# Reshaping a nanobody's interface with a bacterial monooxygenase

The target is a protein annotated as an antibiotic biosynthesis monooxygenase from a Steroidobacteraceae bacterium, and the sequence used here may be one domain of it. The site is a patch of helical surface where nonpolar and aromatic side chains mix with polar ones. The binder is a nanobody of 124 residues. Everything said here about structures and binding comes from computed predictions, not measurements.

Target sequence: MYRIVWEYDVRPEQITQFEQVYSSEGLWAQFFRNSADYIGTELFRATGETRRYITLDRWRSRAAYEAFRKTFAADYAHLDEWCERLVEHERTLGVTDDGKD

Starting nanobody: QVQLQESGGGLVQAGESLRLSCAASGGTSSIATMGWFRQAPGKEREFVASILNDYELTYAMDFVKGRFTISRDNSKNTLYLQMNSLKPEDTAVYYCAAVEQALFRLSEEKVDYWGQGTQVTVSS

The two are predicted to dock like this:
């Protein structure tokens, strides 16, 4: 299983839309479901009235994720660019890969 | 069953505008993406623009960018295509399309439901 962890500082006026777009049933999850090897996304809000959120994306394998990024590169870039309006900062916290299918 | 009905086509002069409508009915809750395709005489059907139903997120091909605007009225389940600065090469049958998957650039094989089309003719 391949896991990707992201951190976001969300614009205050965009919190409702950010949660809609980044939730486990939101736009990113709907888009990733174009791959049968996408498992799911979890959205977490940091405690203490912050605008800080974390997502955990799960894919069956690194190869599956990389194949998706290649196949849907233009769509991914388009959605990613649109999402810039929702956040002040984003960063990858890291990836984990247990090598299991 | 999702049903799509286009309207608003017609004959216009180059440089004029038209607005196409597509009324959606039936089990539309499964539809994530709607869009427009067009087919000129003797040509393959080509993608024009799309919109995700639950978001203000649109995509349009470069050949119409800046001239065509796709929009949706969620309260009426109606998709629109505002076509400005029309050119003779925009002459085609325009088709409404609905897709259950969330996609931006659509291809014909991914479309789940088609309208019957509306003719747009632009004279020079």
């Amino acid at each position: 299983m391949y896991r990707i962890v992201w951190e976001y500082d969300v614009r205050p006026e965009q919190i409702t839309q950010f949660e809609q777009v980044y939730s486990s049933e939101g736009l990113w999850a709907q888009f990733f479901r174009n791959s049968a090897d996408y498992i799911g996304t979890e959205l977490f809000r940091a405690t203490g009235e912050t605008r800080r959120y974390i997502t955990l994306d799960r894919w069956r394998s690194r190869a599956a994720y990389e194949a998706f990024r290649k196949t849907f590169a233009a769509d991914y870039a388009h959605l990613d660019e649109w999402c810039e309006r929702l956040v002040e900062h984003e960063r990858t916290l890291g990836v984990t890969d247990d090598g299991k299918d | 069953q999702v049903q799509l009905q286009e309207s608003g086509g017609g004959l216009v002069q180059a440089g004029e505008s038209l607005r196409l409508s597509c009324a959606a009915s039936g089990g539309t809750s499964s539809i994530a993406t709607m869009g427009w395709f067009r087919q000129a005489p003797g040509k393959e059907r080509e993608f024009v623009a799309s919109i995700l139903n639950d978001y203000e997120l649109t995509y349009a091909m470069d050949f119409v960018k800046g001239r065509f605007t796709i929009s949706r009225d969620n309260s009426k389940n109606t998709l629109y295509l505002q076509m400005n600065s029309l050119k003779p090469e925009d002459t085609a049958v325009y088709y409404c399309a609905a897709v259950e998957q969330a996609l931006f650039r659509l291809s014909e094989e991914k479309v789940d439901y088609w309208g019957q089309g509306t003719q747009v003719t632009v004279s020079s």

Numbering runs sequentially along each chain, with no antibody numbering scheme. The starting design meets the target with two loops. CDR2 lies against the target's Gln20, Val21, Leu27, His78 and Trp82, while CDR3 reaches its Gln30, Phe31, Asn34, Asp75, His78 and Leu79.

Each mutant is made from the running best, initially the starting design, and compared with it. Every change is to a binder residue.

## CDR2 beside the target's Val21 and Leu27

The Tyr55Phe mutant is set against the running best, and its predicted binding is far inferior. The binder's Tyr55 rests against the target's Gln20, Val21 and Leu27 and forms a hydrogen bond with the Leu27 backbone. Phenylalanine keeps the ring but lacks the hydroxyl, which suggests that this small polar group matters. The mutant cannot be placed reliably on the target, so its own contacts are unknown.

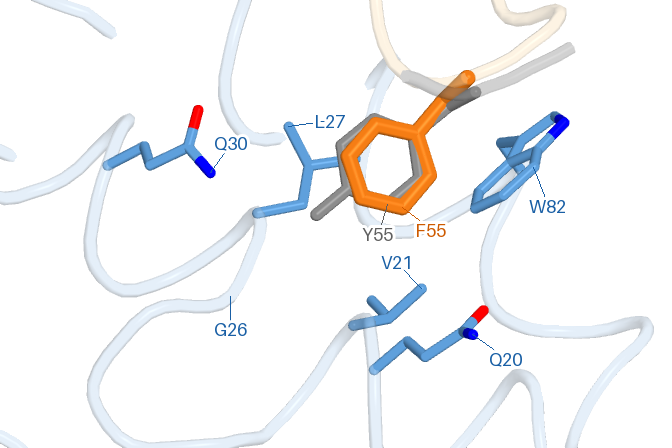
Tyr55Phe near the target's Gln20, Val21 and Leu27, with the old side chain in gray, the new one in orange and target residues in blue. These views use one predicted model apiece and draw its polar contacts as dashes; the text follows the consensus of the predictions, so the two can differ.

Under Tyr55Asp, predicted affinity for the target goes down, and again no dependable bound structure emerges. Aspartate can accept hydrogen bonds, but it is short and charged, probably a poor substitute for a ring covering the target's Val21 and Leu27. Polarity alone does not seem to replace tyrosine.

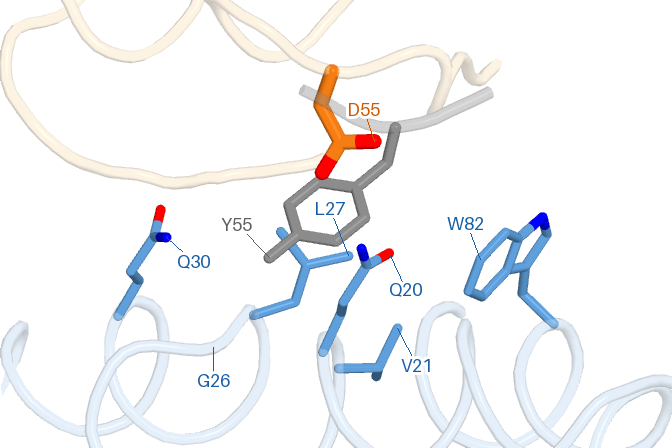
Tyr55Asp with the target's Gln20, Val21, Leu27 and Trp82.

## CDR3 along the target's Gln30 and Asn34

If you make Ala102Ser in this binder, modelled binding goes down. The binder's Ala102 touches the target's Gln30, and its backbone forms a hydrogen bond with the target's Asn34. The mutant's placement is uncertain, but serine adds a hydroxyl near the target's nonpolar Leu27 and Phe31, where it may give up water without finding a partner.

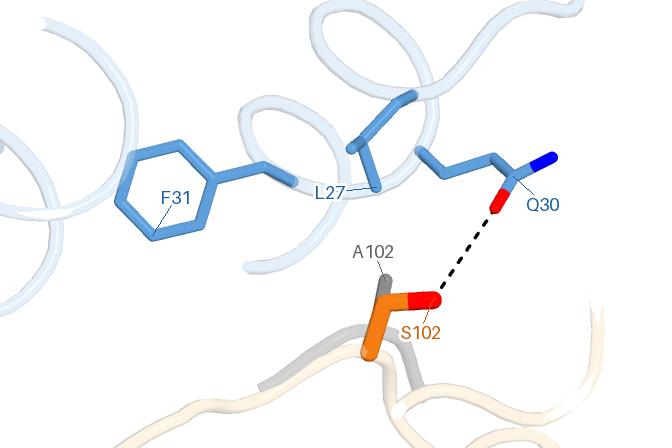
Ala102Ser beside the target's Leu27, Gln30 and Phe31.

Of the running best and the Leu103Thr mutant, the better predicted binder is the running best. The binder's Leu103 leans against the target's Asn34. Threonine might look like a natural partner for that amide, yet the mutant finds no convincing position on the target. Leucine's reach and shape may count for more than a chance at hydrogen bonding.

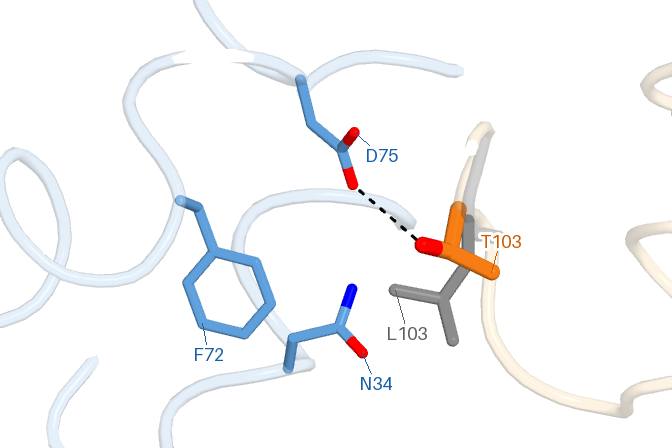
Leu103Thr with the target's Asn34, Phe72 and Asp75.

## Both loops, from the target's Leu27 to His78

The mutant combining Asp54Gln, Thr58Leu, Tyr59Gln and Phe104Tyr is scored against the running best, and its predicted binding is judged worse. In CDR2, Asp54 only grazes the target's Gln20, the Thr58 backbone forms a hydrogen bond with the target's His78, and Tyr59 lies against that same histidine. In CDR3, Phe104 nestles among the target's Phe31, Asp75, His78 and Leu79. Much of the contact around His78 is thus altered at once, and with no reliable model of the complex, no single change can be blamed.

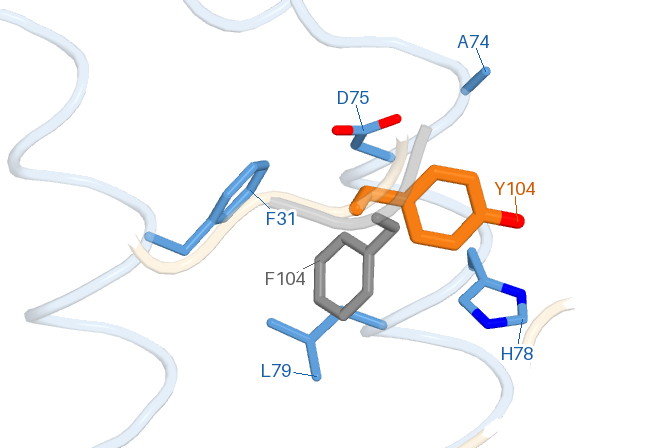
Phe104Tyr, with the mutant laid onto the earlier design's pose, among the target's Phe31, Asp75, His78 and Leu79.

A mutant carrying Asp54Thr, Tyr55Arg, Leu103Ile and Phe104Tyr is compared with the running best, and its computed binding is far inferior. It puts a flexible, charged side chain where the binder's Tyr55 covers the target's Val21 and Leu27, and it also alters the CDR3 residues facing the target's Asn34 and Phe31. Its bound arrangement is unresolved. The loss agrees with the earlier results at position 55, although any of the changes could contribute.

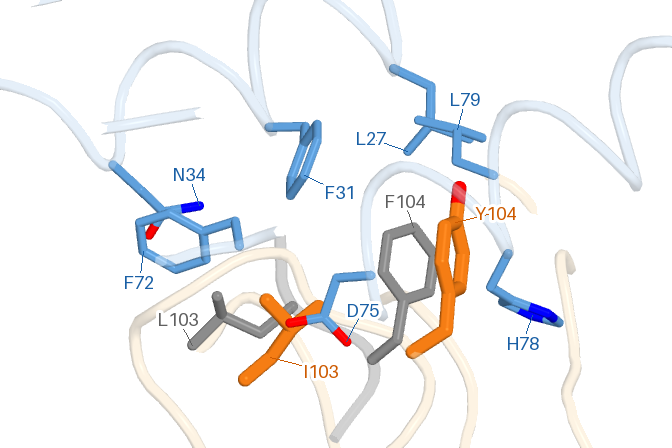
Phe104Tyr and Leu103Ile near the target's Phe31, Asn34, Phe72, Asp75, His78 and Leu79.

Under Phe104Tyr alone, predicted affinity goes down. The mutant cannot be positioned with confidence, but the original ring's surroundings suggest a reason. Between the target's Phe31, Asp75, His78 and Leu79, an added hydroxyl may lack either room or a well-placed partner. The same group that seems useful at binder position 55 appears unwelcome at 104.

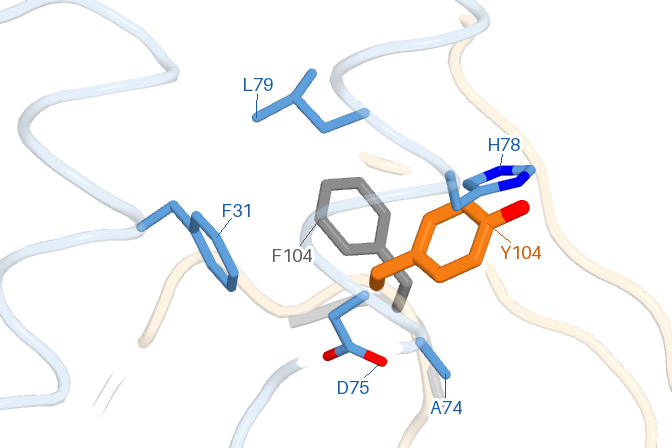
Phe104Tyr as a single change, laid onto the earlier design's pose, with the target's Phe31, Asp75, His78 and Leu79.

If you make Ala102Met, binding is expected to go down. Methionine offers more nonpolar surface than the alanine beside the target's Gln30, but it is also much longer. No trustworthy complex results. One plausible reading is that the side chain overfills the space and strains the loop's backbone hydrogen bond with the target's Asn34.

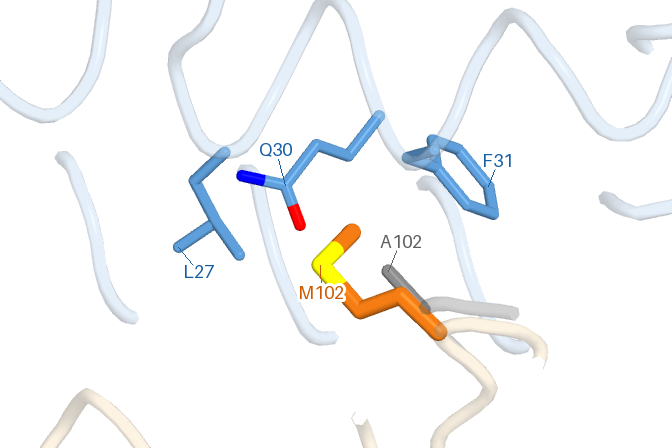
Ala102Met beside the target's Leu27, Gln30 and Phe31.

Between the running best and the Tyr59Gln mutant, the better predicted binder is the running best, by a wide margin. The binder's Tyr59 presents a flat aromatic surface to the target's His78, which glutamine probably cannot reproduce, and the mutant's placement is unclear. This change fares worse alone than in the earlier combination, a warning against simply adding up computed effects.

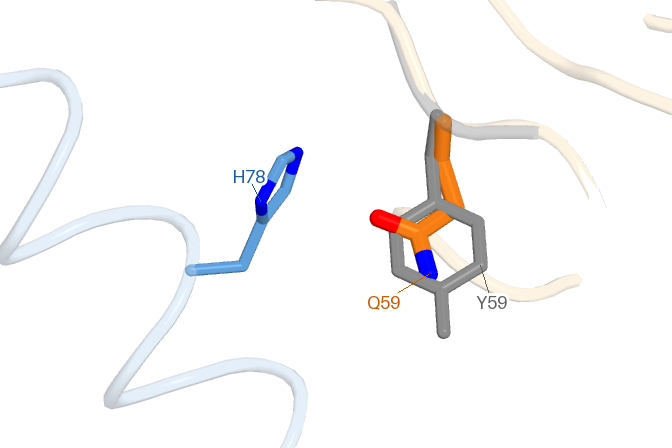
Tyr59Gln next to the target's His78.

## The helix bearing the target's Asp75 and Trp82

The Arg105His mutant is scored against the running best, and its predicted binding is judged about equivalent. The binder's Arg105 only brushes the target's Asp75, whereas His105 forms a hydrogen bond with it through the backbone. Such a bond needs no particular side chain, and here it brings no evident gain. Arginine is retained.

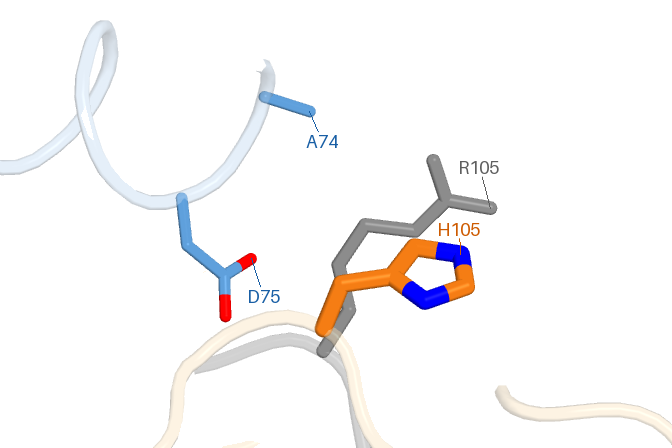
Arg105His beside the target's Ala74 and Asp75.

The Leu57Ile mutant is set against the running best, and its predicted binding is superior. Both side chains rest against the target's Trp82, and the binder's Tyr55 loses its contact with the target's Gln20, so the contacts do not explain the gain. Isoleucine branches closer to the backbone and may fit the tryptophan better or steady the loop.

Leu57Ile is carried forward into the new running best. In its model, the backbones of the binder's Phe104 and Arg105 form hydrogen bonds with the target's Asp75, and the binder's Leu103 also reaches the target's Phe72.

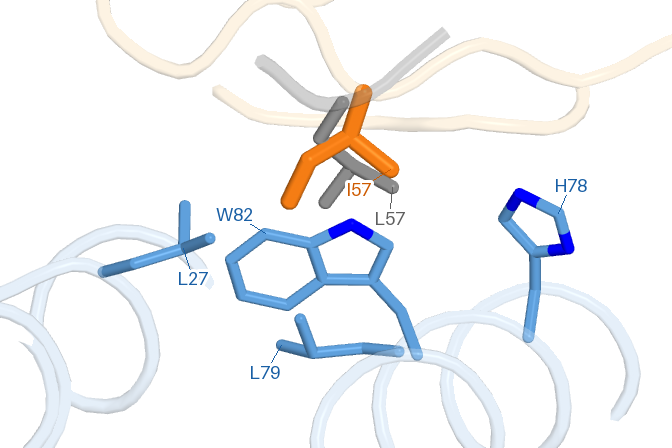
Leu57Ile with the target's Leu27, His78, Leu79 and Trp82.

## The CDR2 strand and its CDR3 neighbours

Under Tyr55Pro, Thr58Gly, Phe104Gly and Arg105Thr together, predicted affinity drops sharply. The combination removes the binder rings that cover the target's Val21 and Leu27 on one side and its His78 and Leu79 on the other. Proline restricts a backbone and glycine loosens it, so the hydrogen bonds with the target's His78 and Asp75 may suffer too. The mutant has no credible bound model, and these effects cannot be separated.

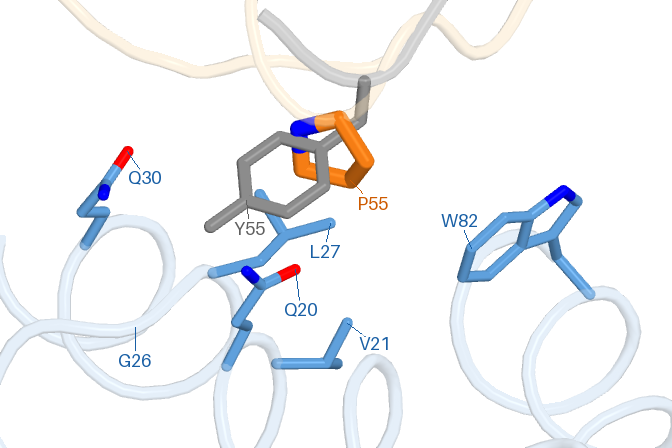
Tyr55Pro, with the mutant laid onto the earlier design's pose, near the target's Gln20, Val21, Leu27 and Trp82.

If you make Tyr55His, Ile57Leu, Thr58Asn and Leu103Ile together, modelled binding falls steeply. Histidine brings a smaller, more polar ring to the target's Val21 and Leu27, and the return to leucine undoes the favorable change at the target's Trp82. The other changes affect residues facing its His78, Asn34 and Phe72. Each substitution looks modest, but the set leaves the nanobody without a reliable placement, and their separate shares are unknown.

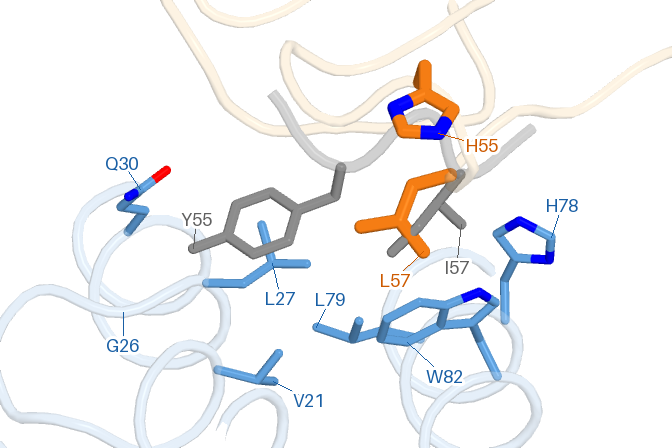
Ile57Leu and Tyr55His near the target's Val21, Leu27, His78 and Trp82.

Of the running best and a Tyr55Phe mutant, this time made with Ile57 present, the better predicted binder is the running best. Here the complex can be modelled: Phe55 keeps tyrosine's contacts with the target's Val21 and Leu27 and adds one with Gln20. These contacts do not account for the loss, particularly as Tyr55 shows no steady hydrogen bond with Leu27 in this background. Tyrosine is preferred in both settings, but that bond may not be the whole reason.

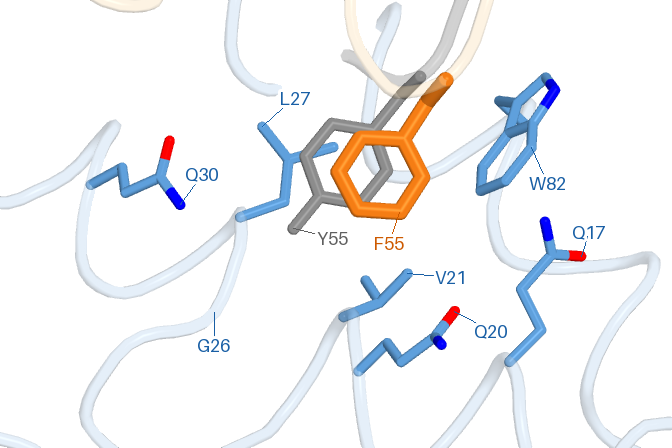
Tyr55Phe in the Ile57 background, with the target's Gln17, Gln20, Val21, Leu27 and Trp82.

## The surface around the target's Leu27, Gln30 and Phe31

The Ala102Val mutant is scored against the running best, and its predicted binding is judged far better. Valine keeps the contact with the target's Gln30 and the backbone hydrogen bond with its Asn34, while also reaching its Leu27 and Phe31. The binder's Gln101 loses a hydrogen bond with Asn34, but the added packing appears to outweigh that. Taken with serine and methionine, this suggests a small nonpolar hollow that alanine underfills and a long side chain overfills. Ala102Val joins the running best.

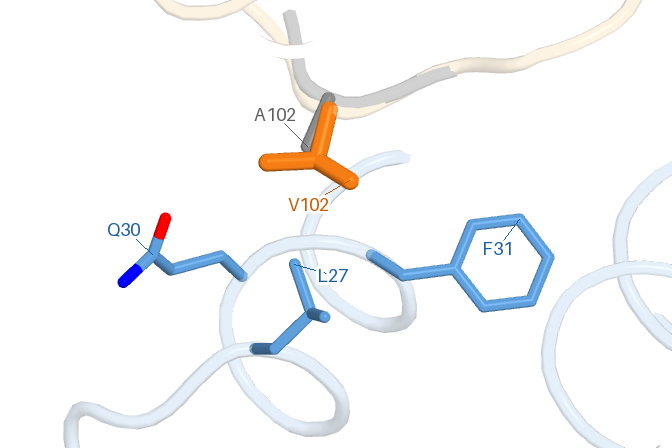
Ala102Val beside the target's Leu27, Gln30 and Phe31.

A mutant with Ile57Thr, Thr58Ile, Val102Thr and Phe104Asn is set against the running best, and its predicted binding is far inferior. Polar side chains replace the nonpolar ones facing the target's Trp82, its Leu27 and Phe31, and its His78 and Leu79, while position 58 loses a hydroxyl. Threonine has nearly valine's shape but is more costly to bury. No dependable complex emerges, and lost nonpolar packing is a likely collective cause, though no change is isolated.

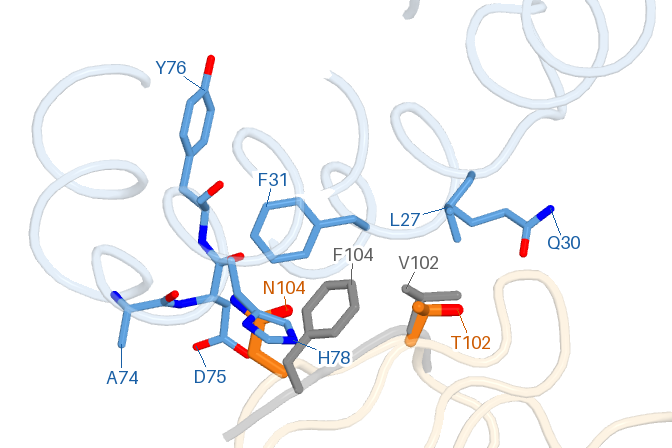
Val102Thr and Phe104Asn, laid onto the earlier design's pose, near the target's Leu27, Gln30, Phe31, Asp75 and His78.

Under Ala32Lys, Thr33Ala, Leu52Glu and Glu100Asn together, predicted affinity goes up. In CDR1, Ala32 has no lasting contact with the target, whereas the longer Lys32 forms a hydrogen bond with the target's Gln30. In CDR2, Glu52 touches the target's Leu27 as leucine did, presumably through the nonpolar stretch of its side chain. Binder positions 33 and 100 make no persistent contact before or after.

The unchanged Tyr55 also gains contacts with the target's Gln17 and Trp82, hinting that CDR2 settles a little differently. The new hydrogen bond is a tempting explanation, but the credit belongs to the set. All four changes are carried forward.

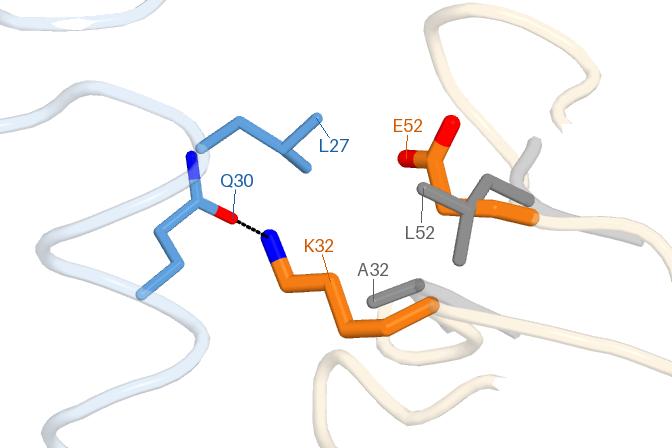
Leu52Glu and Ala32Lys beside the target's Leu27 and Gln30.

## CDR3 at the target's Asn34 and Phe72

If you make Gln101Thr, modelled binding stays about where it is. The binder's Gln101 lies against the target's Asn34, and threonine keeps that contact while adding a hydrogen bond. A bond between polar groups often just replaces bonds to water, which may be why no advantage appears. Glutamine stays.

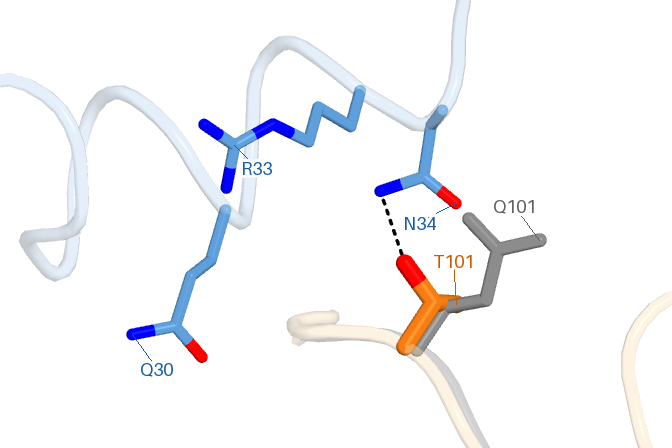
Gln101Thr with the target's Gln30, Arg33 and Asn34.

Of the running best and the Leu103Phe mutant, the better predicted binder is the running best. Both side chains touch the target's Asn34 and Phe72, so the contacts leave the difference unexplained. The bulkier, more rigid ring may fit less comfortably. With threonine also disfavored, this position seems to suit a medium-sized aliphatic side chain.

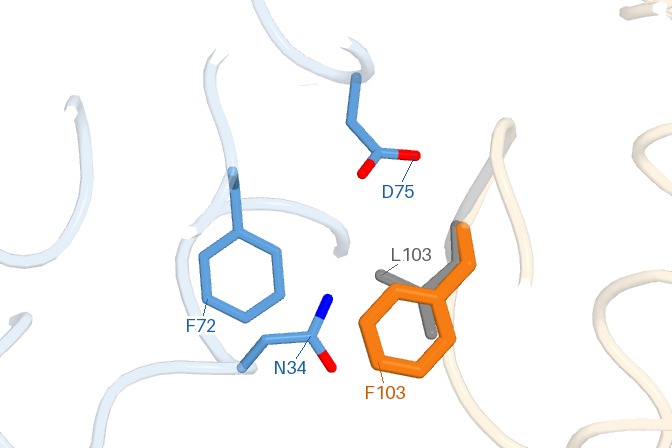
Leu103Phe with the target's Asn34, Phe72 and Asp75.

## The resulting interface

The best design overall carries Ala32Lys, Thr33Ala, Leu52Glu, Leu57Ile, Glu100Asn and Ala102Val. It is predicted to bind far better than the starting nanobody, and its interface is modelled with confidence.

Final nanobody: QVQLQESGGGLVQAGESLRLSCAASGGTSSIKAMGWFRQAPGKEREFVASIENDYEITYAMDFVKGRFTISRDNSKNTLYLQMNSLKPEDTAVYYCAAVNQVLFRLSEEKVDYWGQGTQVTVSS

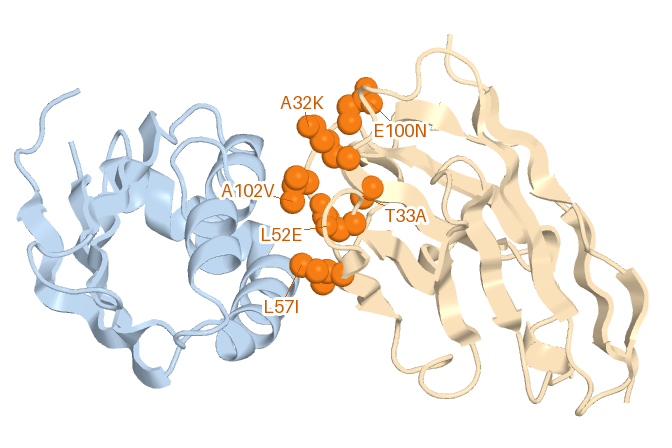
The whole final complex, with the target in pale blue, the binder in pale orange and the side chains that differ from the start as orange spheres.

## What this target wants from a binder

In CDR2, the predictions favor tyrosine at position 55, against the target's Gln17, Val21, Leu27 and Trp82, and isoleucine over leucine at 57, against Trp82. They also favor keeping the ring of Tyr59 against the target's His78. The binder's Thr58 bonds to that histidine through its backbone, but it is never changed alone, so its side-chain needs remain open.

In CDR3, they favor compact, nonpolar valine at 102, facing the target's Leu27, Gln30 and Phe31. Leucine is preferred at 103, against the target's Asn34 and Phe72, and phenylalanine at 104, against its Asp75, His78 and Leu79. This loop also makes backbone hydrogen bonds with Asn34 and Asp75. Binder positions 101 and 105 each tolerate the alternative tried, while Lys32, Ala33, Glu52 and Asn100 are supported only as a group.

The predictions disfavor removing the hydroxyl at 55 or adding one at 104, giving up the rings at 55 or 59, placing a polar or long side chain at 102, and using threonine or a bulky ring at 103. Above all, they favor nonpolar side chains sized closely to their sites, with an extra contact or hydrogen bond being no guarantee of better predicted binding.